The target is a bacterial DUF1330 domain-containing protein.

Target sequence: MPAYIVFMREKTLDPSELETYWEKVKGTLDGHQLKVLAAYGKHLTLEGPAVEGVVIAEFPTFAEASDWYESPAYQQAAQHRHNGAIYRGLIVEGL

Starting minibinder: SEVERFIREIEREMSPEVRTEFRRLLDEFYEGVAEEPDEERGANLWFFFLLELLAVLKEKGAPKEIRHKLMELLTGGRADEILERARERARR

The predicted pose of the binder on its target:
């Protein structure tokens, strides 16, 4: 059953740190089967706080999505994302 | 518009080499989209284009302020507007 990671950037705090995250994140994807379904496309916040941009990615399974997110390489890159912006993120299992 | 003013700043602030690389990456993205019959893969191509664009602009010495503003606009849901203007100016 596929799984979906949803990252919503709520507010940029430090663009330089966010840039460092983007530079590092590409390398964290090597060896992982992900398919980006949406990347910062036009969006409309219907309820709740506005967001700056949204990424949705599909993994073959919930375990594979979790494995990528918890990988040492991704977690090292993710510290820059946490320093650089306020995010809301989740993994959800699909059908 | 804010996007048009920013594109003009990019052209003033970037070397010809950087502008050539930006155009090359744009052409590769649109060529990839045109060759891909499955529109669902467009978001995948776009995501990796953004990461590559940032890396190339930094490697080629584009000013930090320009790189940050560009990524702010391209990752904020306004990419179509920016790309349309960039393609028009590259043809001039």
């Amino acid at each position: 059953m596929p799984a979906y990671i949803v990252f919503m950037r709520e507010k940029t705090l430090d663009p330089s740190e966010l840039e460092t995250y983007w530079e590092k994140v590409k390398g964290t994807l090597d060896g992982h089967q992900l398919k980006v379904l949406a990347a910062y496309g036009k969006h409309l916040t219907l309820e709740g706080p506005a967001v700056e941009g949204v990424v949705i990615a599909e993994f073959p399974t919930f375990a594979e999505a979790s494995d990528w997110y918890e990988s040492p390489a991704y977690q090292q890159a993710a510290q820059h994302r946490h320093n650089g912006a306020i995010y809301r993120g989740l993994i959800v299992e699909g059908l | 518009s804010e996007v048009e003013r920013f594109i003009r700043e990019i052209e003033r602030e970037m070397s010809p080499e950087v502008r050539t690389e930006f155009r090359r990456l744009l052409d590769e993205f649109y060529e990839g989209v045109a060759e891909e019959p499955d529109e669902e893969r467009g978001a995948n191509l776009w995501f990796f284009f953004l990461l590559e664009l940032l890396a190339v602009l930094k490697e080629k010495g584009a000013p930090k302020e320009i790189r940050h503003k560009l990524m702010e606009l391209l990752t904020g849901g306004r990419a179509d507007e920016i790309l349309e203007r960039a393609r028009e100016r590259a043809r001039r």

Nothing here is measured: the structures are predicted, and every statement about binding is inferred from them.

What happens when the binder takes I10L, V33F and F48W together? Its I10 and V33 make no lasting contact, while F48, on helix 3, rests against target L29.

Prediction: The mutant ranks about level with the starting design, which remains the baseline. W48 still meets target L29, as binder F47 now does, so another aromatic ring seems acceptable here.

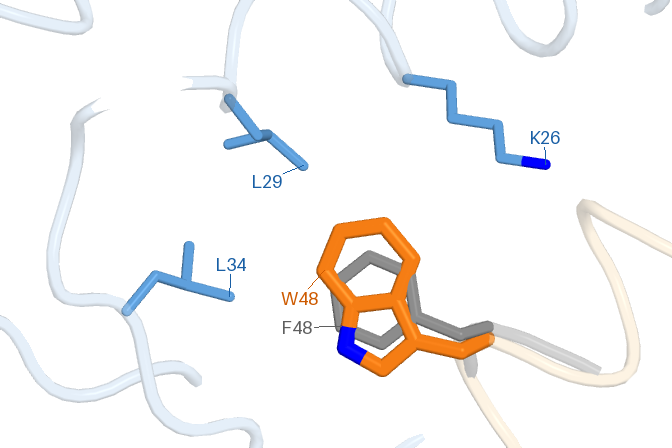
F48W, with the old side chain gray, the new one orange, and target K26, L29 and L34 blue. Throughout, dashed lines are the polar contacts of just the one model drawn; the text counts only contacts that most of the models share.

How do R67Y, L74M and G76K fare? On helix 4, R67 forms a salt bridge with target E19 and L74 grazes target Y40. Loop residue G76 skims target R9, Y40, H43 and E52.

Prediction: The calculation strongly disfavors them. The binder cannot be placed reliably, so the cause is uncertain. Losing the salt bridge or crowding the glycine's space could each contribute.

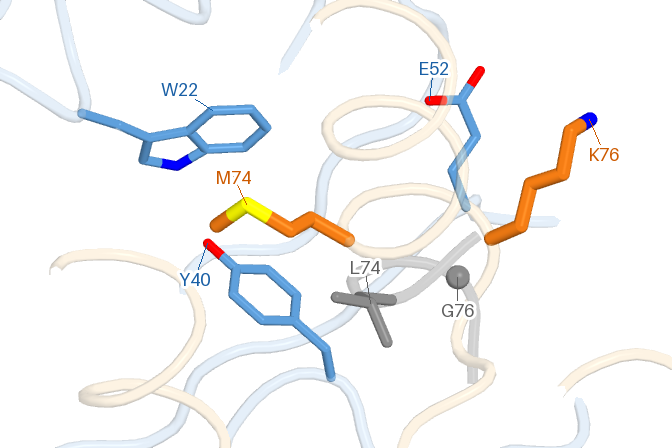
G76K and L74M, overlaid on the baseline pose, with target W22, Y40 and E52.

What does L54K do on helix 3, where the leucine lies against target E19 and W22?

Prediction: It is expected to diminish binding. K54 keeps only target W22, and binder L51 loses target V25. A charged side chain is probably a poorer cover for the tryptophan ring.

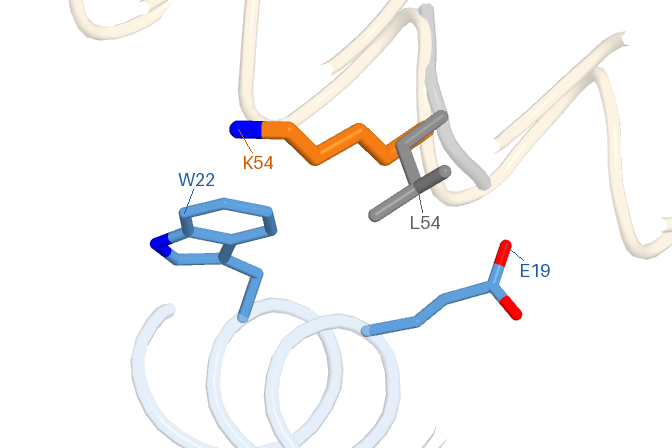
L54K beside target E19 and W22.

What about E52N, at a helix 3 position with no regular partner on the target?

Prediction: The rank hardly moves. N52 only brushes target K26, apparently too lightly to matter.

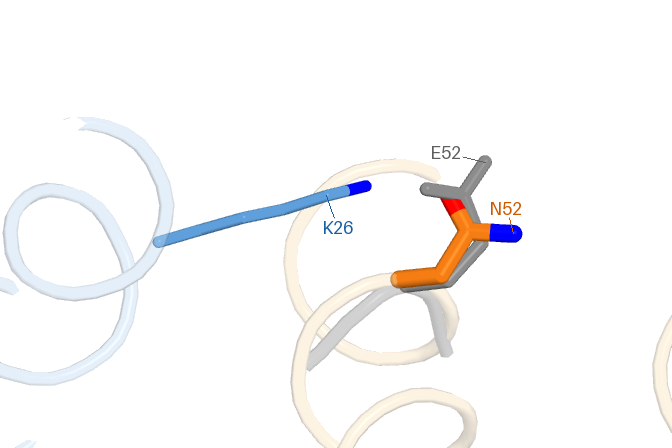
E52N near target K26.

Binder loop residue E40 forms a salt bridge with target K35. What follows from E40G?

Prediction: The change is predicted to be harmless, though it is not kept. The bridge disappears and binder R41 sits near the similarly charged target K35. Salt bridges exposed to water often contribute little, which may apply here.

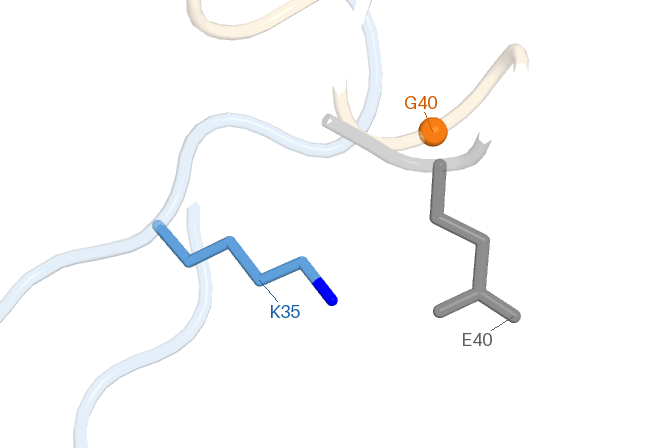
E40G near target K35.

How does F48I affect the binder, given the phenylalanine's contact with target L29?

Prediction: This mutant ranks lower. I48 misses target L29 and merely grazes K26. Since tryptophan is tolerated here, the position seems to need the reach of a large side chain.

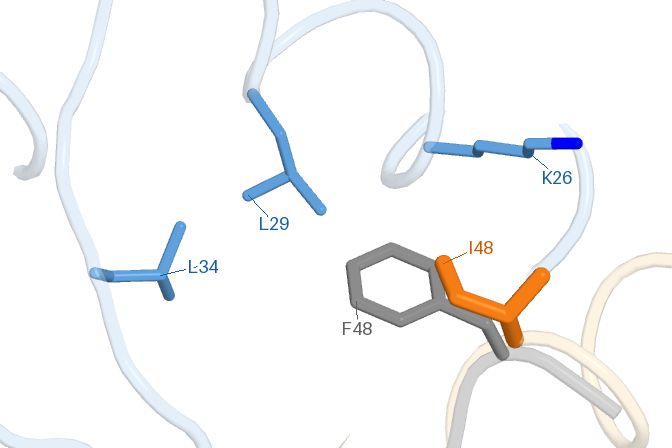
F48I with target K26, L29 and L34.

Binder L50, on helix 3, leans on target Y40. What comes of L50M?

Prediction: The calculation has no clear preference, so leucine stays. M50 holds the same contact. Binder R67 and M71 settle against target E19, and M71 against target P15, while binder L54 leaves E19, perhaps an even trade.

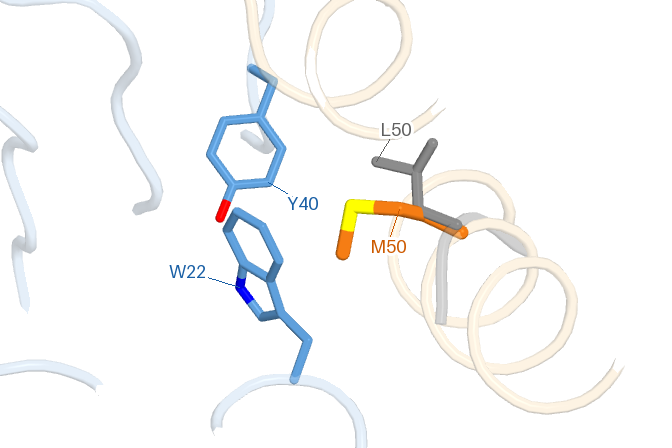
L50M with target W22 and Y40.

What if helix 4 takes H68Y and T75Y? H68 touches target P15, S16 and E19, hydrogen bonding to E19. T75 hydrogen bonds to target R9 and lies against target W22 and Y40.

Prediction: The pair is predicted to be neutral. The side-chain hydrogen bonds go, but most of the packing and the backbone bond to target R9 survive, which suggests these matter more.

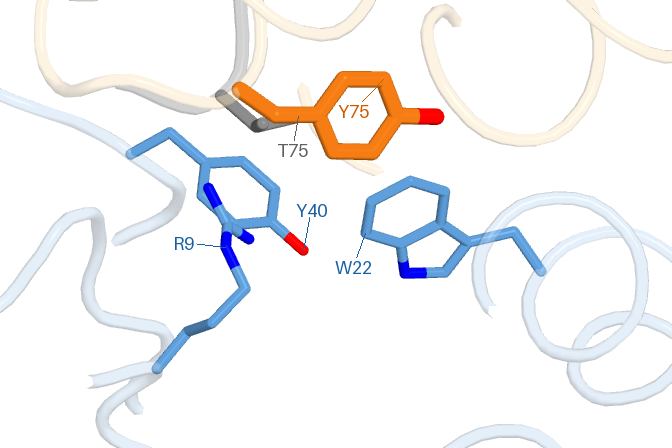
T75Y among target R9, W22 and Y40.

Where do L54I and H68R lead? L54 contacts target E19 and W22, and H68 contacts target P15, S16 and E19.

Prediction: The mutant ranks alongside the baseline. I54 meets target W22 and E23, while R68 retains only target P15. A nonpolar cover for W22 may be enough, and the histidine's hydrogen bond looks dispensable.

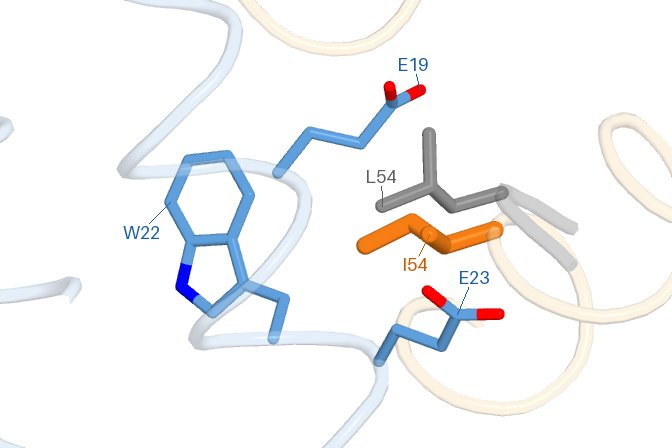
L54I with target E19, W22 and E23.

What is the effect of L74F, where the leucine only just reaches target Y40?

Prediction: It is predicted to boost binding, and the mutant becomes the baseline. F74 still hardly touches the target, but binder M71 gains target E19 as binder L54 loses it, and binder A79 gains target Y40. The ring may act indirectly, by adjusting how the binder's helices sit.

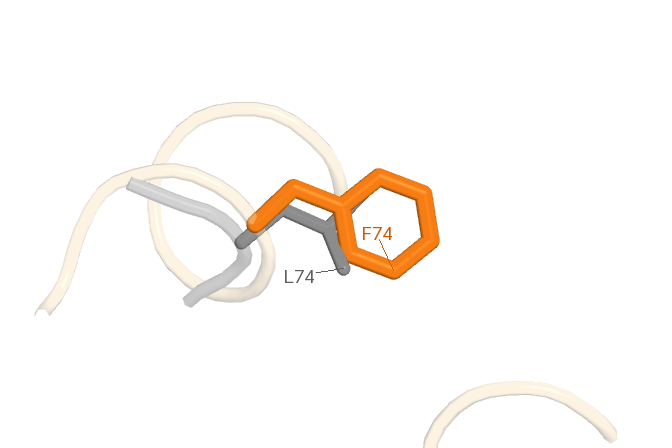
L74F, with no target residue close enough to draw.

How do L54Y, F74I and D80E compare? L54 covers target W22 and F74 skims target Y40. D80, on helix 5, lies against target K42 and hydrogen bonds to its backbone.

Prediction: The mutant ranks far lower. No trustworthy arrangement of the complex emerges, so contacts cannot show which change is responsible.

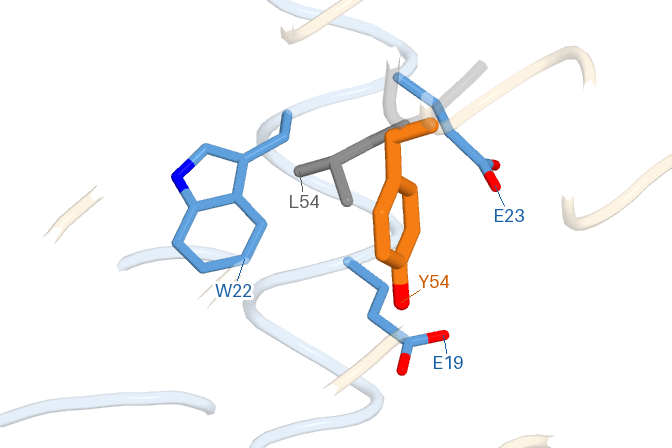
L54Y with target E19, W22 and E23.

Binder K58, on helix 3, forms a salt bridge with target E23, and binder D80 bonds to the backbone of target K42. What do K58E and D80V do?

Prediction: They are predicted to destabilize the complex greatly. E58 faces the like charge of target E23, while V80 touches target G41 but cannot replace the hydrogen bond. Binder G77 also loses its backbone bond to target K42. Repulsion and lost bonding plausibly both contribute.

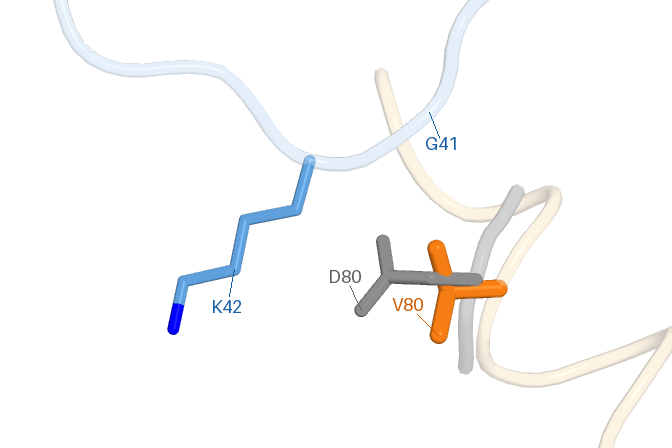
D80V beside target G41 and K42.

What results from E52M, L54K and D80T? The old residues respectively graze target K26, cover target W22 and bond to target K42.

Prediction: The combination is predicted to be very harmful, although K54 gains a salt bridge to target E19 and T80 keeps the backbone bond. As with L54K alone, binder L51 loses target V25, so the lysine is a likely contributor. Binder W46 and M71 also lose contacts.

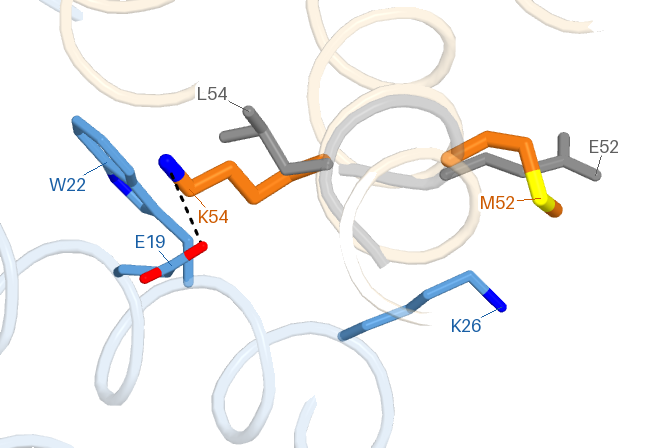
L54K and E52M with target E19, W22 and K26.

What about F6E with L50I? F6, on helix 1, has no persistent target contact, and L50 rests on target Y40.

Prediction: The calculation favors the pair, and both enter the baseline. I50 keeps target Y40, while binder F47 gains target V55 and binder M71 gains target L18. This nonpolar packing may outweigh binder W46 losing its hydrogen bond to target A39, but neither change can be credited alone.

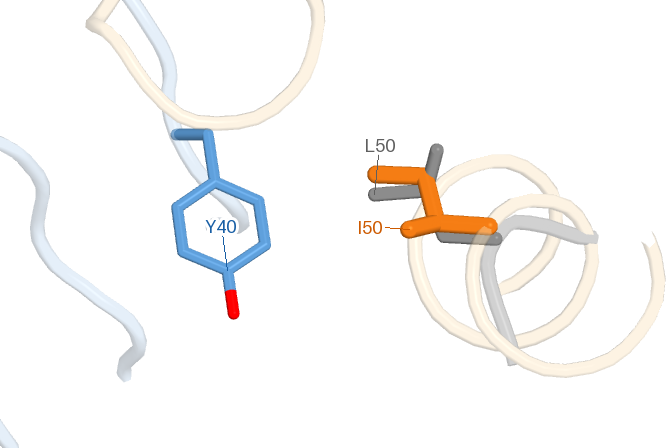
L50I beside target Y40.

How do N44W and H68S fare? N44, on helix 3, hydrogen bonds to the backbone of target V36. H68 touches target P15 and S16 and bonds to target E19.

Prediction: Together they are expected to diminish binding. W44 lies against target L34 and V36 without that backbone bond, and S68 scarcely reaches target P15. Either the missing bond to the strand or the reduced packing could be responsible.

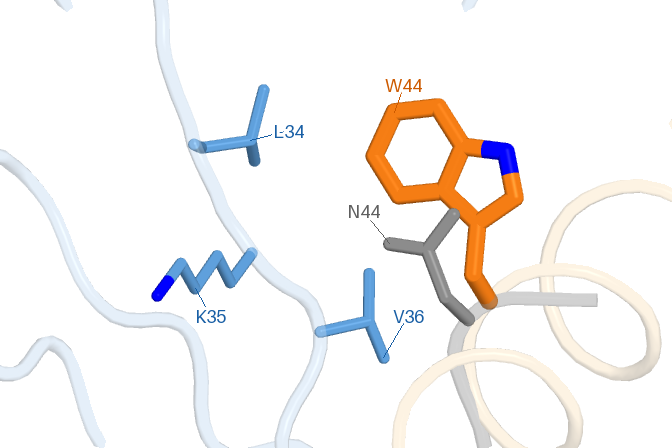
N44W with target L34, K35 and V36.

What does F74I do alone, given the ring's faint contact with target Y40?

Prediction: It ranks lower. I74 touches Y40 just as faintly, but binder M71 loses target L18. This fits the idea that F74 helps position its neighbors.

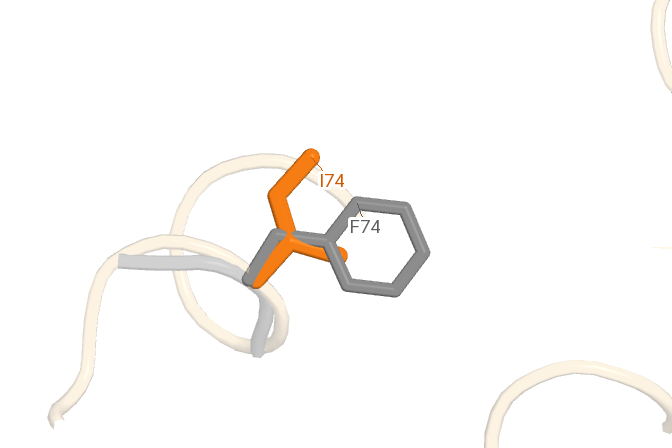
F74I, with no target residue near enough to show.

Where do G32A, E52S and A79G leave the binder? G32, on helix 2, has no stable target contact, E52 brushes target K26, and A79, on helix 5, bonds backbone to backbone with target Y40.

Prediction: They are predicted to be harmless, and the baseline stands. S52 hydrogen bonds to target K26, and G79 keeps the backbone bond, which needs no side chain.

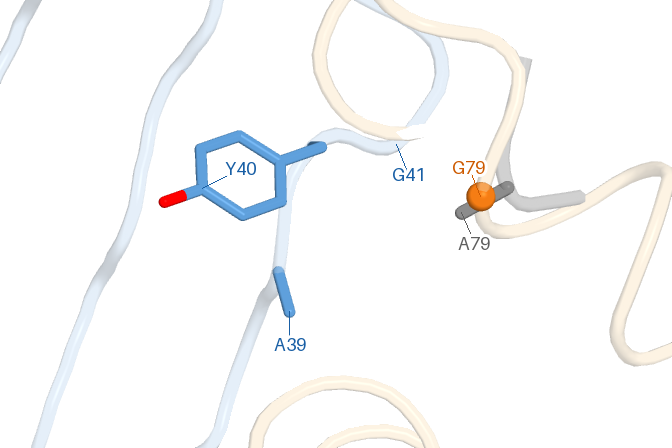
A79G with target A39, Y40 and G41.

What happens with A43P, L54F and A55G, all on helix 3? A43 nestles against target V36, L37 and A38, L54 covers target W22, and A55 has no consistent partner.

Prediction: The set is predicted to stabilize the complex and is kept. P43 preserves the alanine's contacts, F54 spans target E19 and W22, and G55 grazes target E23. Binder I50 gains target W22 and binder F47 trades target A39 for L29, while binder K58 and H68 lose some packing. Fuller coverage of W22 may help, and proline may suit the start of the helix, but their effects cannot be separated.

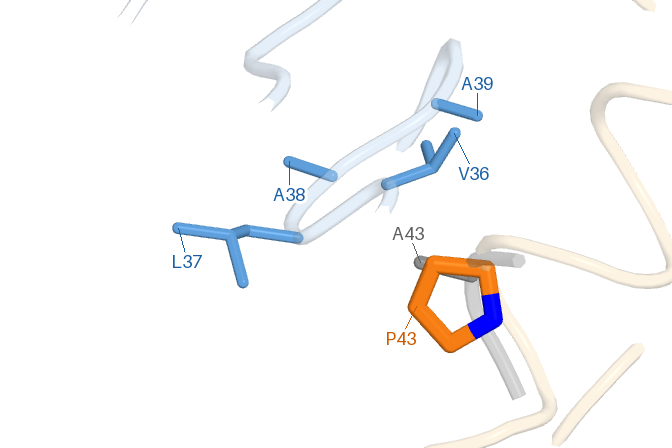
A43P against target V36, L37, A38 and A39.

This mutant is the best design overall and ranks far higher than the start. It carries F6E, A43P, L50I, L54F, A55G and L74F.

Final sequence: SEVEREIREIEREMSPEVRTEFRRLLDEFYEGVAEEPDEERGPNLWFFFILELFGVLKEKGAPKEIRHKLMELFTGGRADEILERARERARR

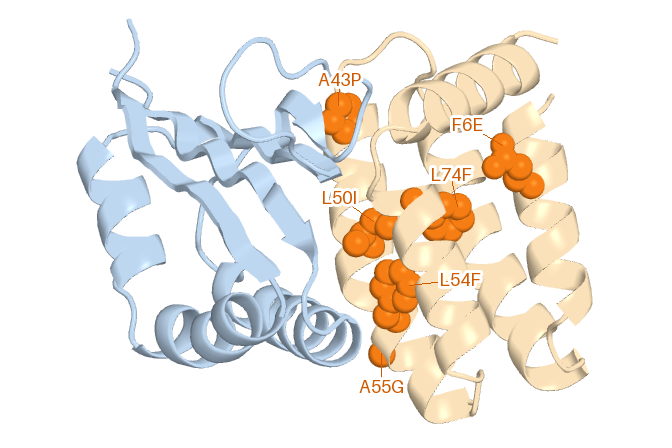
The final complex, with the target pale blue, the binder pale orange, and side chains that differ from the start as orange spheres.

Against this target, the predictions favor a nonpolar binder face. Binder I50, L51, F54 and M71, joined by T75, surround target W22. Aromatic residues at binder positions 47 and 48 reach target L29, and a compact residue at 43 fits against the target strand from V36 to A38. Phenylalanine is preferred at binder position 74, apparently as indirect support.

Around that face, the favored design hydrogen bonds to the target's backbone: binder N44 to target V36, the backbone of binder residues 77 to 79 to target Y40, and binder G77 and D80 to target K42. Binder T75 bonds to target R9. Positive residues at binder positions 58 and 67 seem to suit target E23 and E19, although the evidence for them, as for N44 and D80, comes from combined changes. Binder positions 40 and 52 are forgiving.

The calculation disfavors lysine at binder position 54 and isoleucine at 48 or 74. Less certainly, it argues against an acid facing target E23, bulk at binder G76, and replacing binder N44 or D80.